# Nanobody mutations at the surface of a GIY-YIG nuclease

The target is a GIY-YIG nuclease family protein from Pseudomonadota.

Target sequence: MSSRRESRRAAPACFYILGDPYSRFDACKIGITNRLENRLKTVYCDHNRHDYLPDGFTVFALYMLPNWQQAEELERAVLRYFADHKKWNRSLGWLALKPGMVDVSIDVIADYLGLAWAQVDFPYARWHGTGHVAAWRQAGVPG

Starting nanobody, numbered sequentially along the chain: EVQLVESGGGLVQAGGSLRLSCVASGIDIRNAKLAWYRQPPGNERDWVATIGLVRTRYADSVKGRFTVSRDNAKNTLYLQMNSLEPEDTATYYCWDNVNRIWGQGTLVTVSS

Computed backbone of the complex, before any changes:
């Protein structure tokens, strides 16, 4: 096992919730990453995104975890908690819920698991491709 | 339709206290994730505090001076602001995180 792999897994990771900018659809995408912009580009091009979030998405909520294992633990627990809302026949992490319904539950789930977490608080984070991550960061949203 | 209406802003002397209210309609605040933001004149809107289902979090700049609370009977979110300083001067906004809805804001001016 390389020391670079161990270092990346020991570094902070985030848990994200993506949804329609105007909360019009009962659909959201959850996941974890340690390279947010690359991950957002991948989701934007996904066929599921075209089907469930046809107008693109916002980063609805972003949670920082101390390391990859705790981020995985949170992701797994959220998917189990919302198992009845999974989009069957689809990639893991697509849920038939408005993103706010997932977001409101995170502090309960994460605290029940004893995870160390912090939420990134931002008022208007939107994702419309590549350029809006820079504007999002200039508005004071880390990450 | 979800609506948030802030009130309680005004002029206050430095060192004073003020309580802001955010009356919600279209949601039940017992199960809501709500926040306060503020926008100083000529500046960006800054996060102040968030009340979730189990945790309440505050920006470092207001920790120990500001307190968020709910009045479930009135469906109202409060921001109690103590030991106010001129840099607390801003328009204060209530934010419903689930529905992504802002109130119209209430102005707080803290004079020296």
């Amino acid at each position: 096992m390389s020391s670079r792999r161990e270092s990346r897994r020991a570094a902070p990771a985030c848990f994200y919730i993506l949804g329609d900018p105007y909360s019009r659809f009962d659909a959201c995408k959850i996941g974890i990453t340690n390279r947010l912009e690359n991950r957002l580009k991948t989701v934007y091009c996904d066929h599921n995104r075209h089907d469930y979030l046809p107008d693109g998405f916002t980063v609805f909520a972003l949670y920082m975890l101390p390391n990859w294992q705790q981020a995985e633990e949170l992701e797994r627990a959220v998917l189990r908690y919302f198992a009845d809302h999974k989009k069957w026949n689809r990639s893991l992490g697509w849920l038939a819920l408005k993103p706010g319904m997932v977001d409101v539950s995170i502090d309960v789930i994460a605290d029940y698991l004893g995870l160390a977490w912090a939420q990134v608080d931002f008022p208007y984070a939107r994702w419309h491709g590549t350029g809006h991550v820079a504007a999002w960061r200039q508005a004071g949203v880390p990450g | 339709e979800v609506q948030l209406v802030e009130s309680g802003g005004g002029l206050v002397q430095a060192g004073g206290s003020l309580r802001l209210s955010c009356v919600a309609s279209g949601i039940d605040i017992r199960n809501a994730k709500l926040a306060w933001y503020r926008q100083p004149p000529g500046n960006e809107r800054d996060w102040v505090a968030t009340i979730g289902l189990v945790r309440t979090r505050y920006a470092d700049s207001v920790k120990g001076r500001f307190t968020v609370s709910r009045d479930n009977a009135k469906n109202t979110l409060y921001l109690q602001m103590n030991s106010l300083e001129p840099e607390d001067t801003a328009t204060y906004y209530c934010w419903d995180n689930v529905n992504r809805i802002w109130g119209q804001g209430t102005l707080v001016t803290v004079s020296s």

Every structure and outcome here reflects a computed picture of the interface, and none comes from a laboratory measurement.

## CDR3 and the arginines of CDR2

Problem: Binder Arg100, in CDR3, rests against target Phe60. What does R100T do to the starting design?

Solution: The modelled interface improves, and this mutant becomes the baseline, the design on which further mutations are made and judged. Thr100 still meets Phe60 and also hydrogen-bonds to target Ser23, so a short hydroxyl side chain may suit this spot. Binder Val98 shifts from target Gly100 to Met101, while binder Tyr37 and Val54 lose touch with target Pro123 and Asp111, respectively.

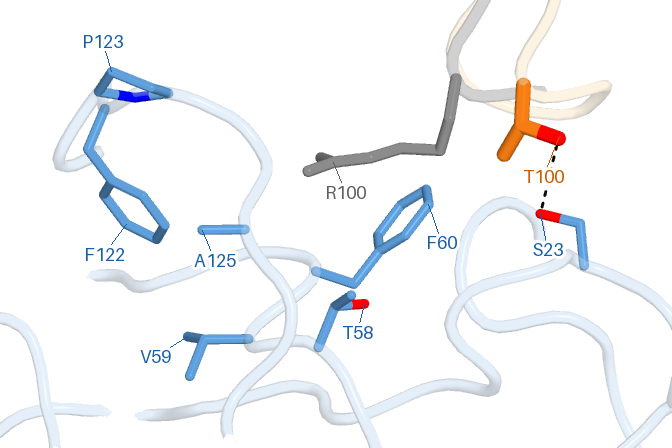
R100T is shown with the old side chain in gray, the new one in orange and target residues, including Ser23 and Phe60, in blue. In every panel, a dashed line is a polar contact in that particular model; the text goes by what most predictions agree on, which may be fewer bonds.

Problem: In CDR2, binder Arg57 hydrogen-bonds to target Gln119 and forms a salt bridge with Asp121. How does R57Q fare?

Solution: It performs about equally in silico, so the baseline stays. Gln57 gives up both interactions and leans on target Trp117, while binder Val54 regains target Asp111. These gains may offset the losses.

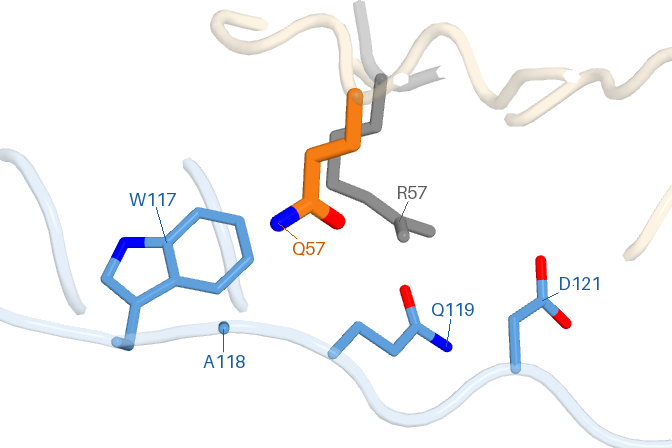
R57Q appears beside target Trp117, Gln119 and Asp121.

Problem: What if R57S puts a much shorter residue in place of that arginine, the partner of target Gln119 and Asp121?

Solution: The prediction again hardly moves, and Arg57 is kept. Ser57 has no lasting contact with the target, though binder Val54 again reaches target Asp111. The arginine's salt bridge apparently brings little net benefit.

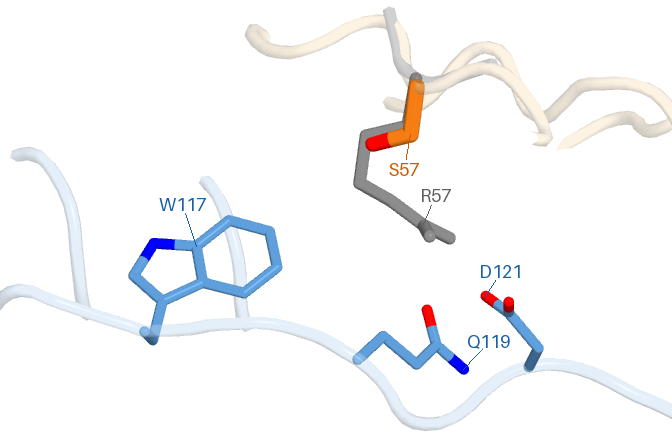
R57S is drawn with target Trp117, Gln119 and Asp121.

Problem: Binder Arg55, also in CDR2, forms a salt bridge with target Asp111, touches Trp117 and makes a backbone hydrogen bond to Asp107. What follows from R55S?

Solution: The mutation is predicted to stabilize the complex and is carried forward. Ser55 keeps the backbone bond and the Trp117 contact, and adds a side-chain hydrogen bond to Asp107. Binder Val54 also settles against target Asp111. A short hydroxyl bonded to Asp107 is plausibly worth more than a salt bridge at the end of a flexible chain.

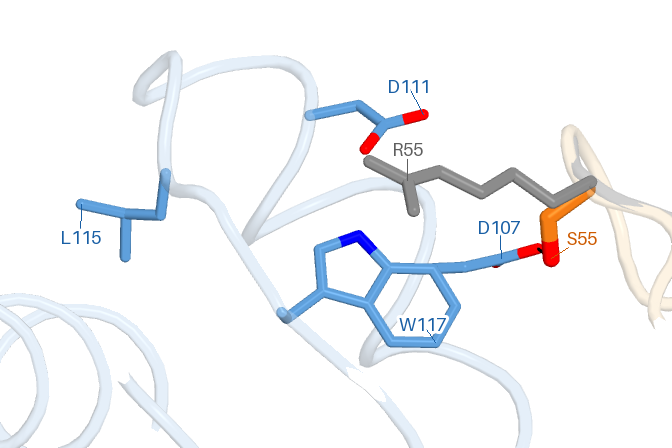
R55S is shown among target Asp107, Asp111, Leu115 and Trp117.

## The loops around target Asp103 and Val104

Problem: In the binder's CDR1, Asp28 makes no consistent contact and Ala32 grazes target Val104. Binder Asn97, in CDR3, lies against target Phe60 and hydrogen-bonds to Asp103. What happens with D28N, A32L and N97G together?

Solution: The modelled interface deteriorates sharply, and the mutant is dropped. The nanobody can no longer be placed reliably on the target, so there are no new contacts to read. This mutant alone cannot show which mutation is responsible.

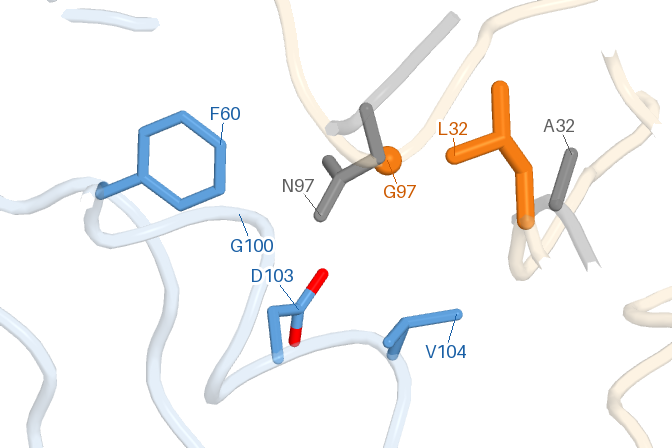
N97G and A32L appear with target Phe60, Gly100, Asp103 and Val104.

Problem: How does N97G behave alone, replacing the binder side chain that meets target Phe60 and Asp103?

Solution: It underperforms in silico, though less severely than the triple mutant, and Asn97 stays. Gly97 only brushes target Phe60 and Gly100, and the bond to Asp103 is gone. Removing the side chain probably leaves a gap and may loosen the loop.

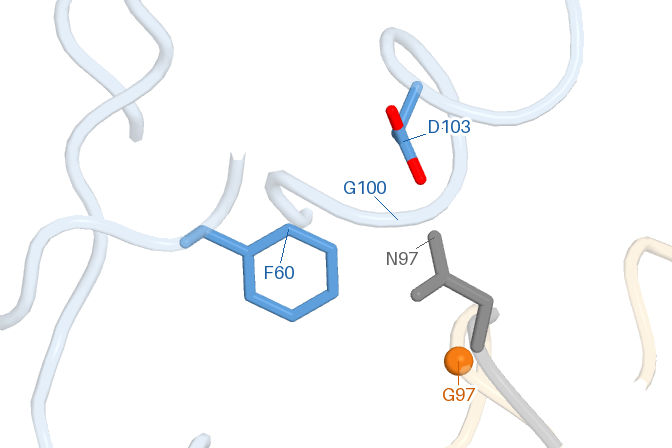
N97G is drawn near target Phe60, Gly100 and Asp103.

Problem: Binder Lys33, in CDR1, hydrogen-bonds to target Tyr63 and Gln119, forms a salt bridge with Asp103 and lies along Val104. Binder Val54, in CDR2, has a backbone bond to target Asp107 and touches Val108 and Asp111, while binder Thr100 meets target Ser23 and Phe60. What is the effect of K33E, V54Y and T100V?

Solution: The combination is expected to reduce affinity greatly and is not kept. No dependable binding arrangement emerges. A glutamate facing the negative charge of Asp103 is a natural suspect, but none of these mutations is tested alone.

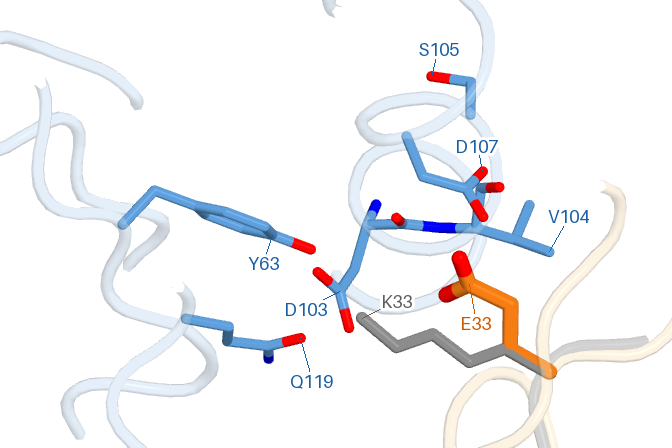
K33E is laid onto the baseline's pose near target Tyr63, Asp103, Val104 and Gln119.

Problem: Binder Ala32 makes only glancing contact with target Val104. What does A32L do by itself?

Solution: The modelled interface is about as good as before, and the baseline is unchanged. Leu32 still only grazes Val104, suggesting that its extra bulk adds little to the interface. Binder Val98 loses target Met101, and binder Thr100 loses target Ser23, without evident cost.

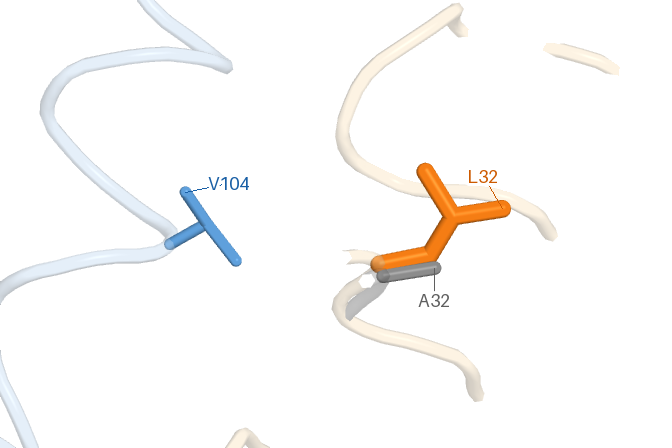
A32L is shown next to target Val104.

Problem: Binder Val98, in CDR3, nestles against target Met101 and Val104. How does V98R compare?

Solution: It is predicted to destabilize the complex severely, so Val98 remains. The mutant's position on the target is uncertain. A long, charged side chain is probably a poor match for this small hydrophobic patch.

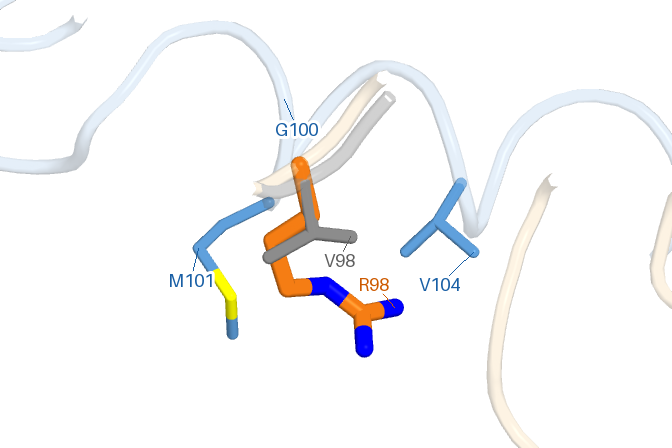
V98R is superimposed on the baseline's pose beside target Gly100, Met101 and Val104.

Problem: Binder Lys33 bonds to target Tyr63, Asp103 and Gln119, binder Val54 touches target Asp107, Val108 and Asp111, and binder Arg57 reaches target Trp117, Gln119 and Asp121. What comes of combining K33I, V54I and R57K?

Solution: This mutant underperforms badly in silico and is set aside. It yields no trustworthy model of the complex. Since position 57 tolerates glutamine and serine, and V54I is a modest change, the loss of Lys33's polar bonds is the likeliest cause, though it is not isolated.

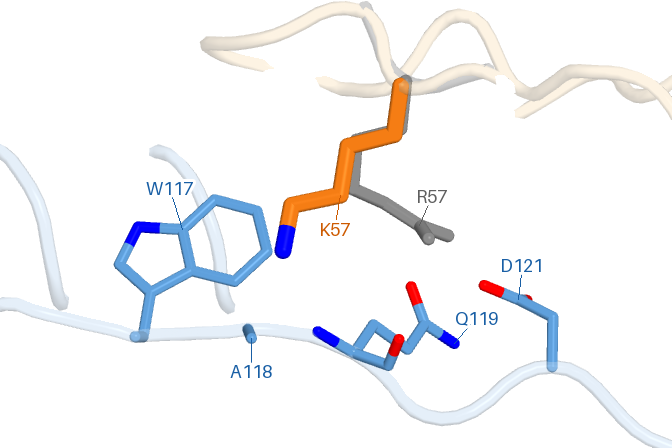
R57K is laid onto the baseline's pose with target Trp117, Gln119 and Asp121.

Problem: Binder Leu53, in CDR2, sits on Val104 and Val108 of a target helix and makes a backbone hydrogen bond to Asp107. What does L53Y bring?

Solution: The mutation is expected to hurt a great deal, and Leu53 is retained. The prediction settles on no clear placement. Tyrosine's rigid ring and polar tip may not fit against the valines as leucine does.

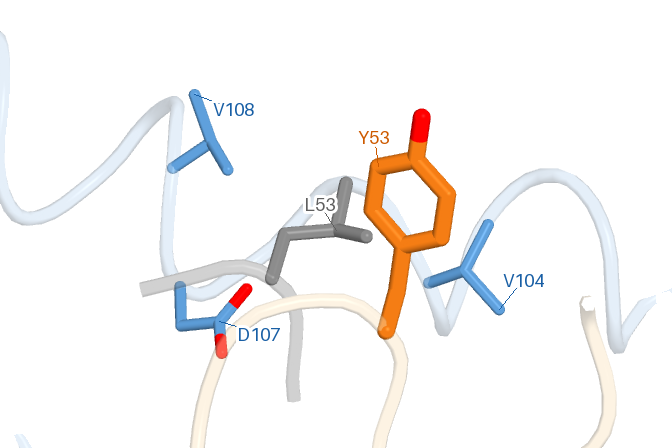
L53Y appears with target Val104, Asp107 and Val108.

Problem: Binder Asn31 and Ala32, in CDR1, skim target Val104, while binder Asn97 touches target Phe60 and bonds to Asp103. How do N31F, A32L and N97F fare together?

Solution: The mutant outperforms the baseline in silico and replaces it. Phe31 and Leu32 still only skim Val104, and Phe97 lightly touches target Phe60, Gly100, Asp103 and Arg126. The hydrogen bond from position 97 is lost, as is binder Val98's contact with target Met101. These contacts do not explain the gain, and no single mutation can take the credit.

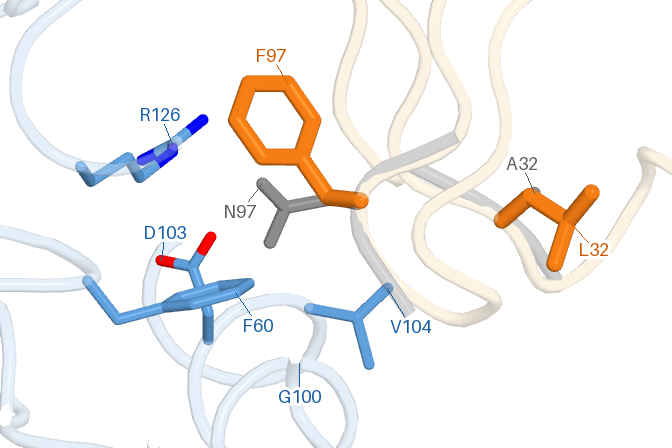
N97F and A32L are drawn with target Phe60, Gly100, Asp103, Val104 and Arg126.

Problem: Binder Lys33 still links target Tyr63, Asp103 and Gln119. What happens with K33R, which keeps the positive charge?

Solution: A large drop in affinity is predicted, so Lys33 stays. The nanobody finds no convincing position on the target. Charge alone seems insufficient: arginine's broad guanidinium group may not fit where lysine's compact tip does. This agrees with the poor predictions for the mutants containing Glu33 or Ile33.

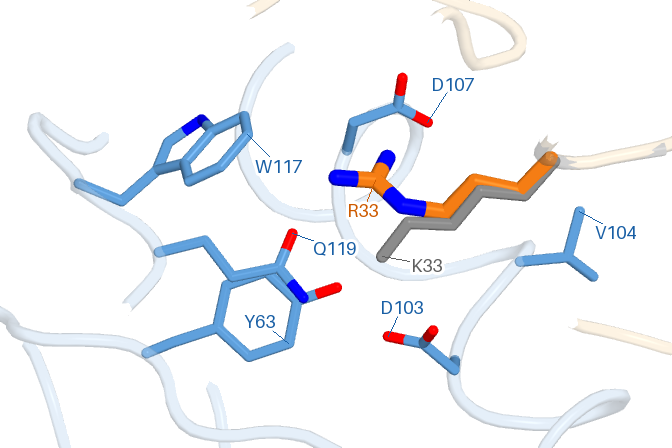
K33R is overlaid on the baseline's pose among target Tyr63, Asp103, Asp107 and Gln119.

## CDR2 and its neighbouring loops

Problem: Binder Thr50, in CDR2, lies just within reach of target Asp121. What is the effect of T50N?

Solution: The modelled interface deteriorates, and Thr50 is kept. Asn50 gains a hydrogen bond to target Gln119, but binder Arg57 loses its own bond to Gln119 and its salt bridge with Asp121. Because replacing Arg57 costs little in earlier mutants, those losses are probably not the whole explanation; asparagine may itself fit awkwardly here.

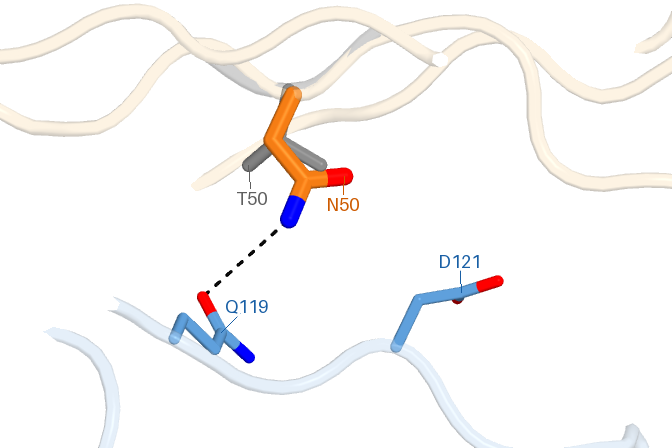
T50N is shown beside target Gln119 and Asp121.

Problem: Binder Ser55 bonds to target Asp107 through both backbone and side chain, and touches Trp117. How does the reversal S55R perform in the present baseline?

Solution: It is predicted to destabilize the complex and is not adopted. Arg55 recovers the salt bridge with target Asp111 but lacks the side-chain bond to Asp107. This supports the idea that the serine's bond is the more useful one.

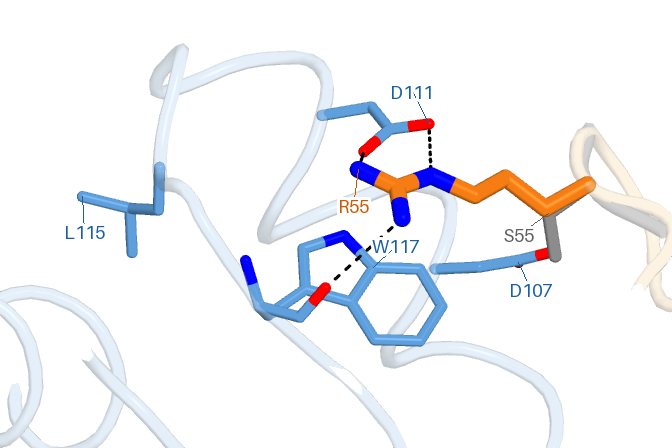
S55R appears among target Asp107, Asp111, Leu115 and Trp117.

Problem: What if S55I puts a branched hydrophobic residue in place of the same serine, next to target Asp107 and Trp117?

Solution: The mutant underperforms by a wide margin in silico, leaving Ser55 in place. Ile55 keeps the backbone bond and touches both target residues, but its side chain cannot hydrogen-bond. It probably crowds the Asp107 carboxylate with nonpolar bulk, without the compensating salt bridge that arginine offers.

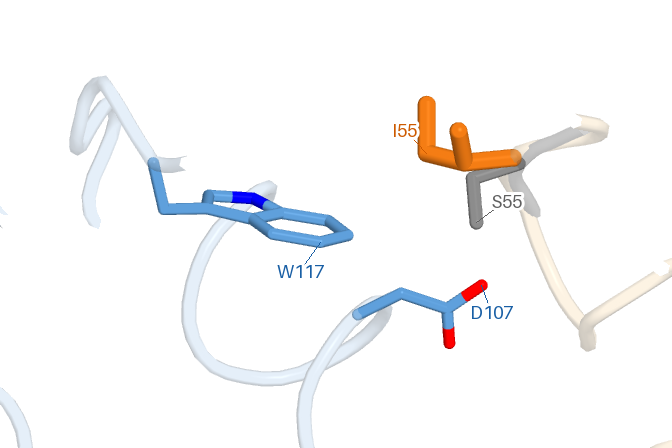
S55I is drawn with target Asp107 and Trp117.

Problem: Binder Phe31 grazes target Val104, binder Gly52 in CDR2 grazes target Asp107, and binder Phe97 brushes target Phe60, Gly100, Asp103 and Arg126. What results from F31I, G52H and F97D?

Solution: Together they are expected to hurt severely, and the baseline stands. No reliable complex is modelled. Asp97 might repel target Asp103, or His52 might crowd the target helix, but the effects cannot be separated.

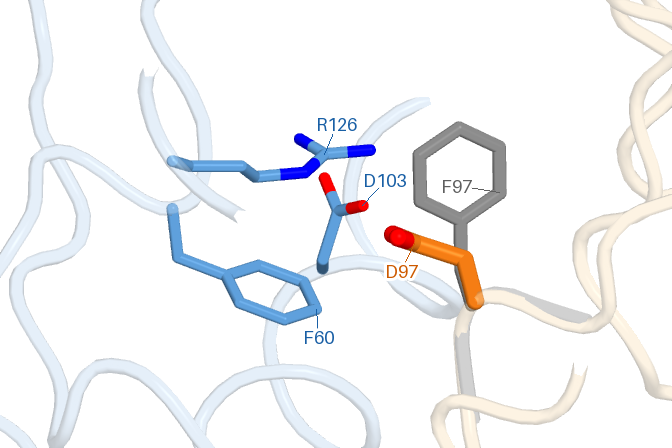
F97D is placed on the baseline's pose near target Phe60, Asp103 and Arg126.

Problem: Binder Val54 rests on target Asp107 and Val108, with a backbone bond to Asp107. What does V54I do alone?

Solution: Predicted affinity is essentially unchanged, and Val54 is kept. Ile54 preserves those contacts and extends to target Asp111, so there appears to be room for the extra carbon but little reward for it.

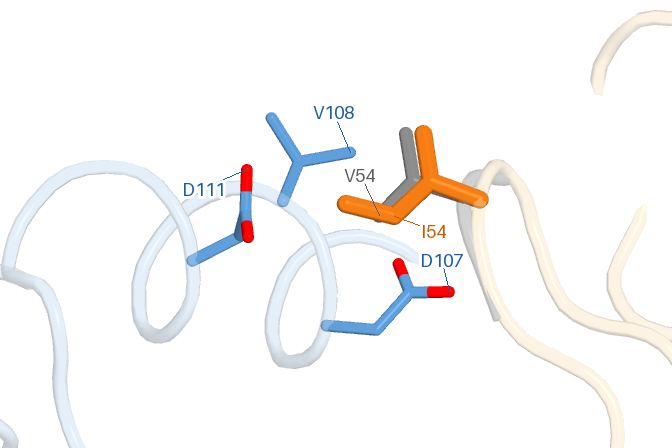
V54I is shown with target Asp107, Val108 and Asp111.

## The interface as a whole

The best design carries N31F, A32L, R55S, N97F and R100T, and it far outperforms the starting nanobody in silico.

Final sequence: EVQLVESGGGLVQAGGSLRLSCVASGIDIRFLKLAWYRQPPGNERDWVATIGLVSTRYADSVKGRFTVSRDNAKNTLYLQMNSLEPEDTATYYCWDFVNTIWGQGTLVTVSS

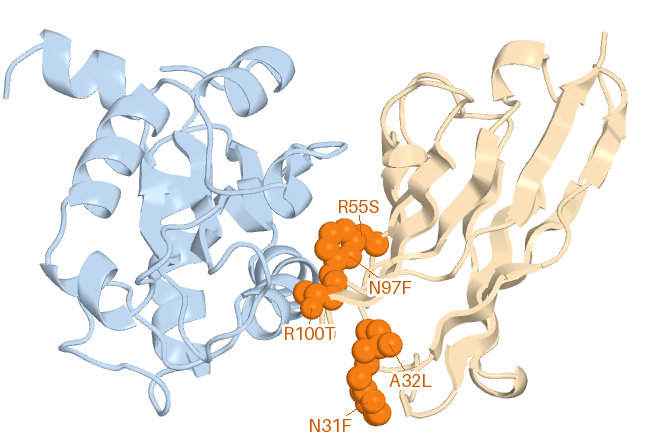
The final complex is shown with the target in pale blue, the binder in pale orange and the side chains that differ from the start as orange spheres.

The predictions favor a binder built around the target's helical stretch from Asp103 to Val108. They call for lysine at binder position 33 to join target Tyr63, Asp103 and Gln119, and for aliphatic side chains at binder Leu53 and Val98 to cover target Val104. The backbone of binder residues 53 to 55 holds target Asp107, ideally helped by a serine hydroxyl at 55.

Nearer the edge, threonine is preferred to arginine at binder position 100, beside target Ser23 and Phe60. Binder Phe31, Leu32 and Phe97 are supported only as a set. Position 54 accepts valine or isoleucine, and 57 accepts arginine, glutamine or serine.

In the binder, the predictions argue against replacing Lys33, even with arginine, and against tyrosine at 53, arginine at 98, isoleucine or arginine at 55, glycine at 97 and asparagine at 50.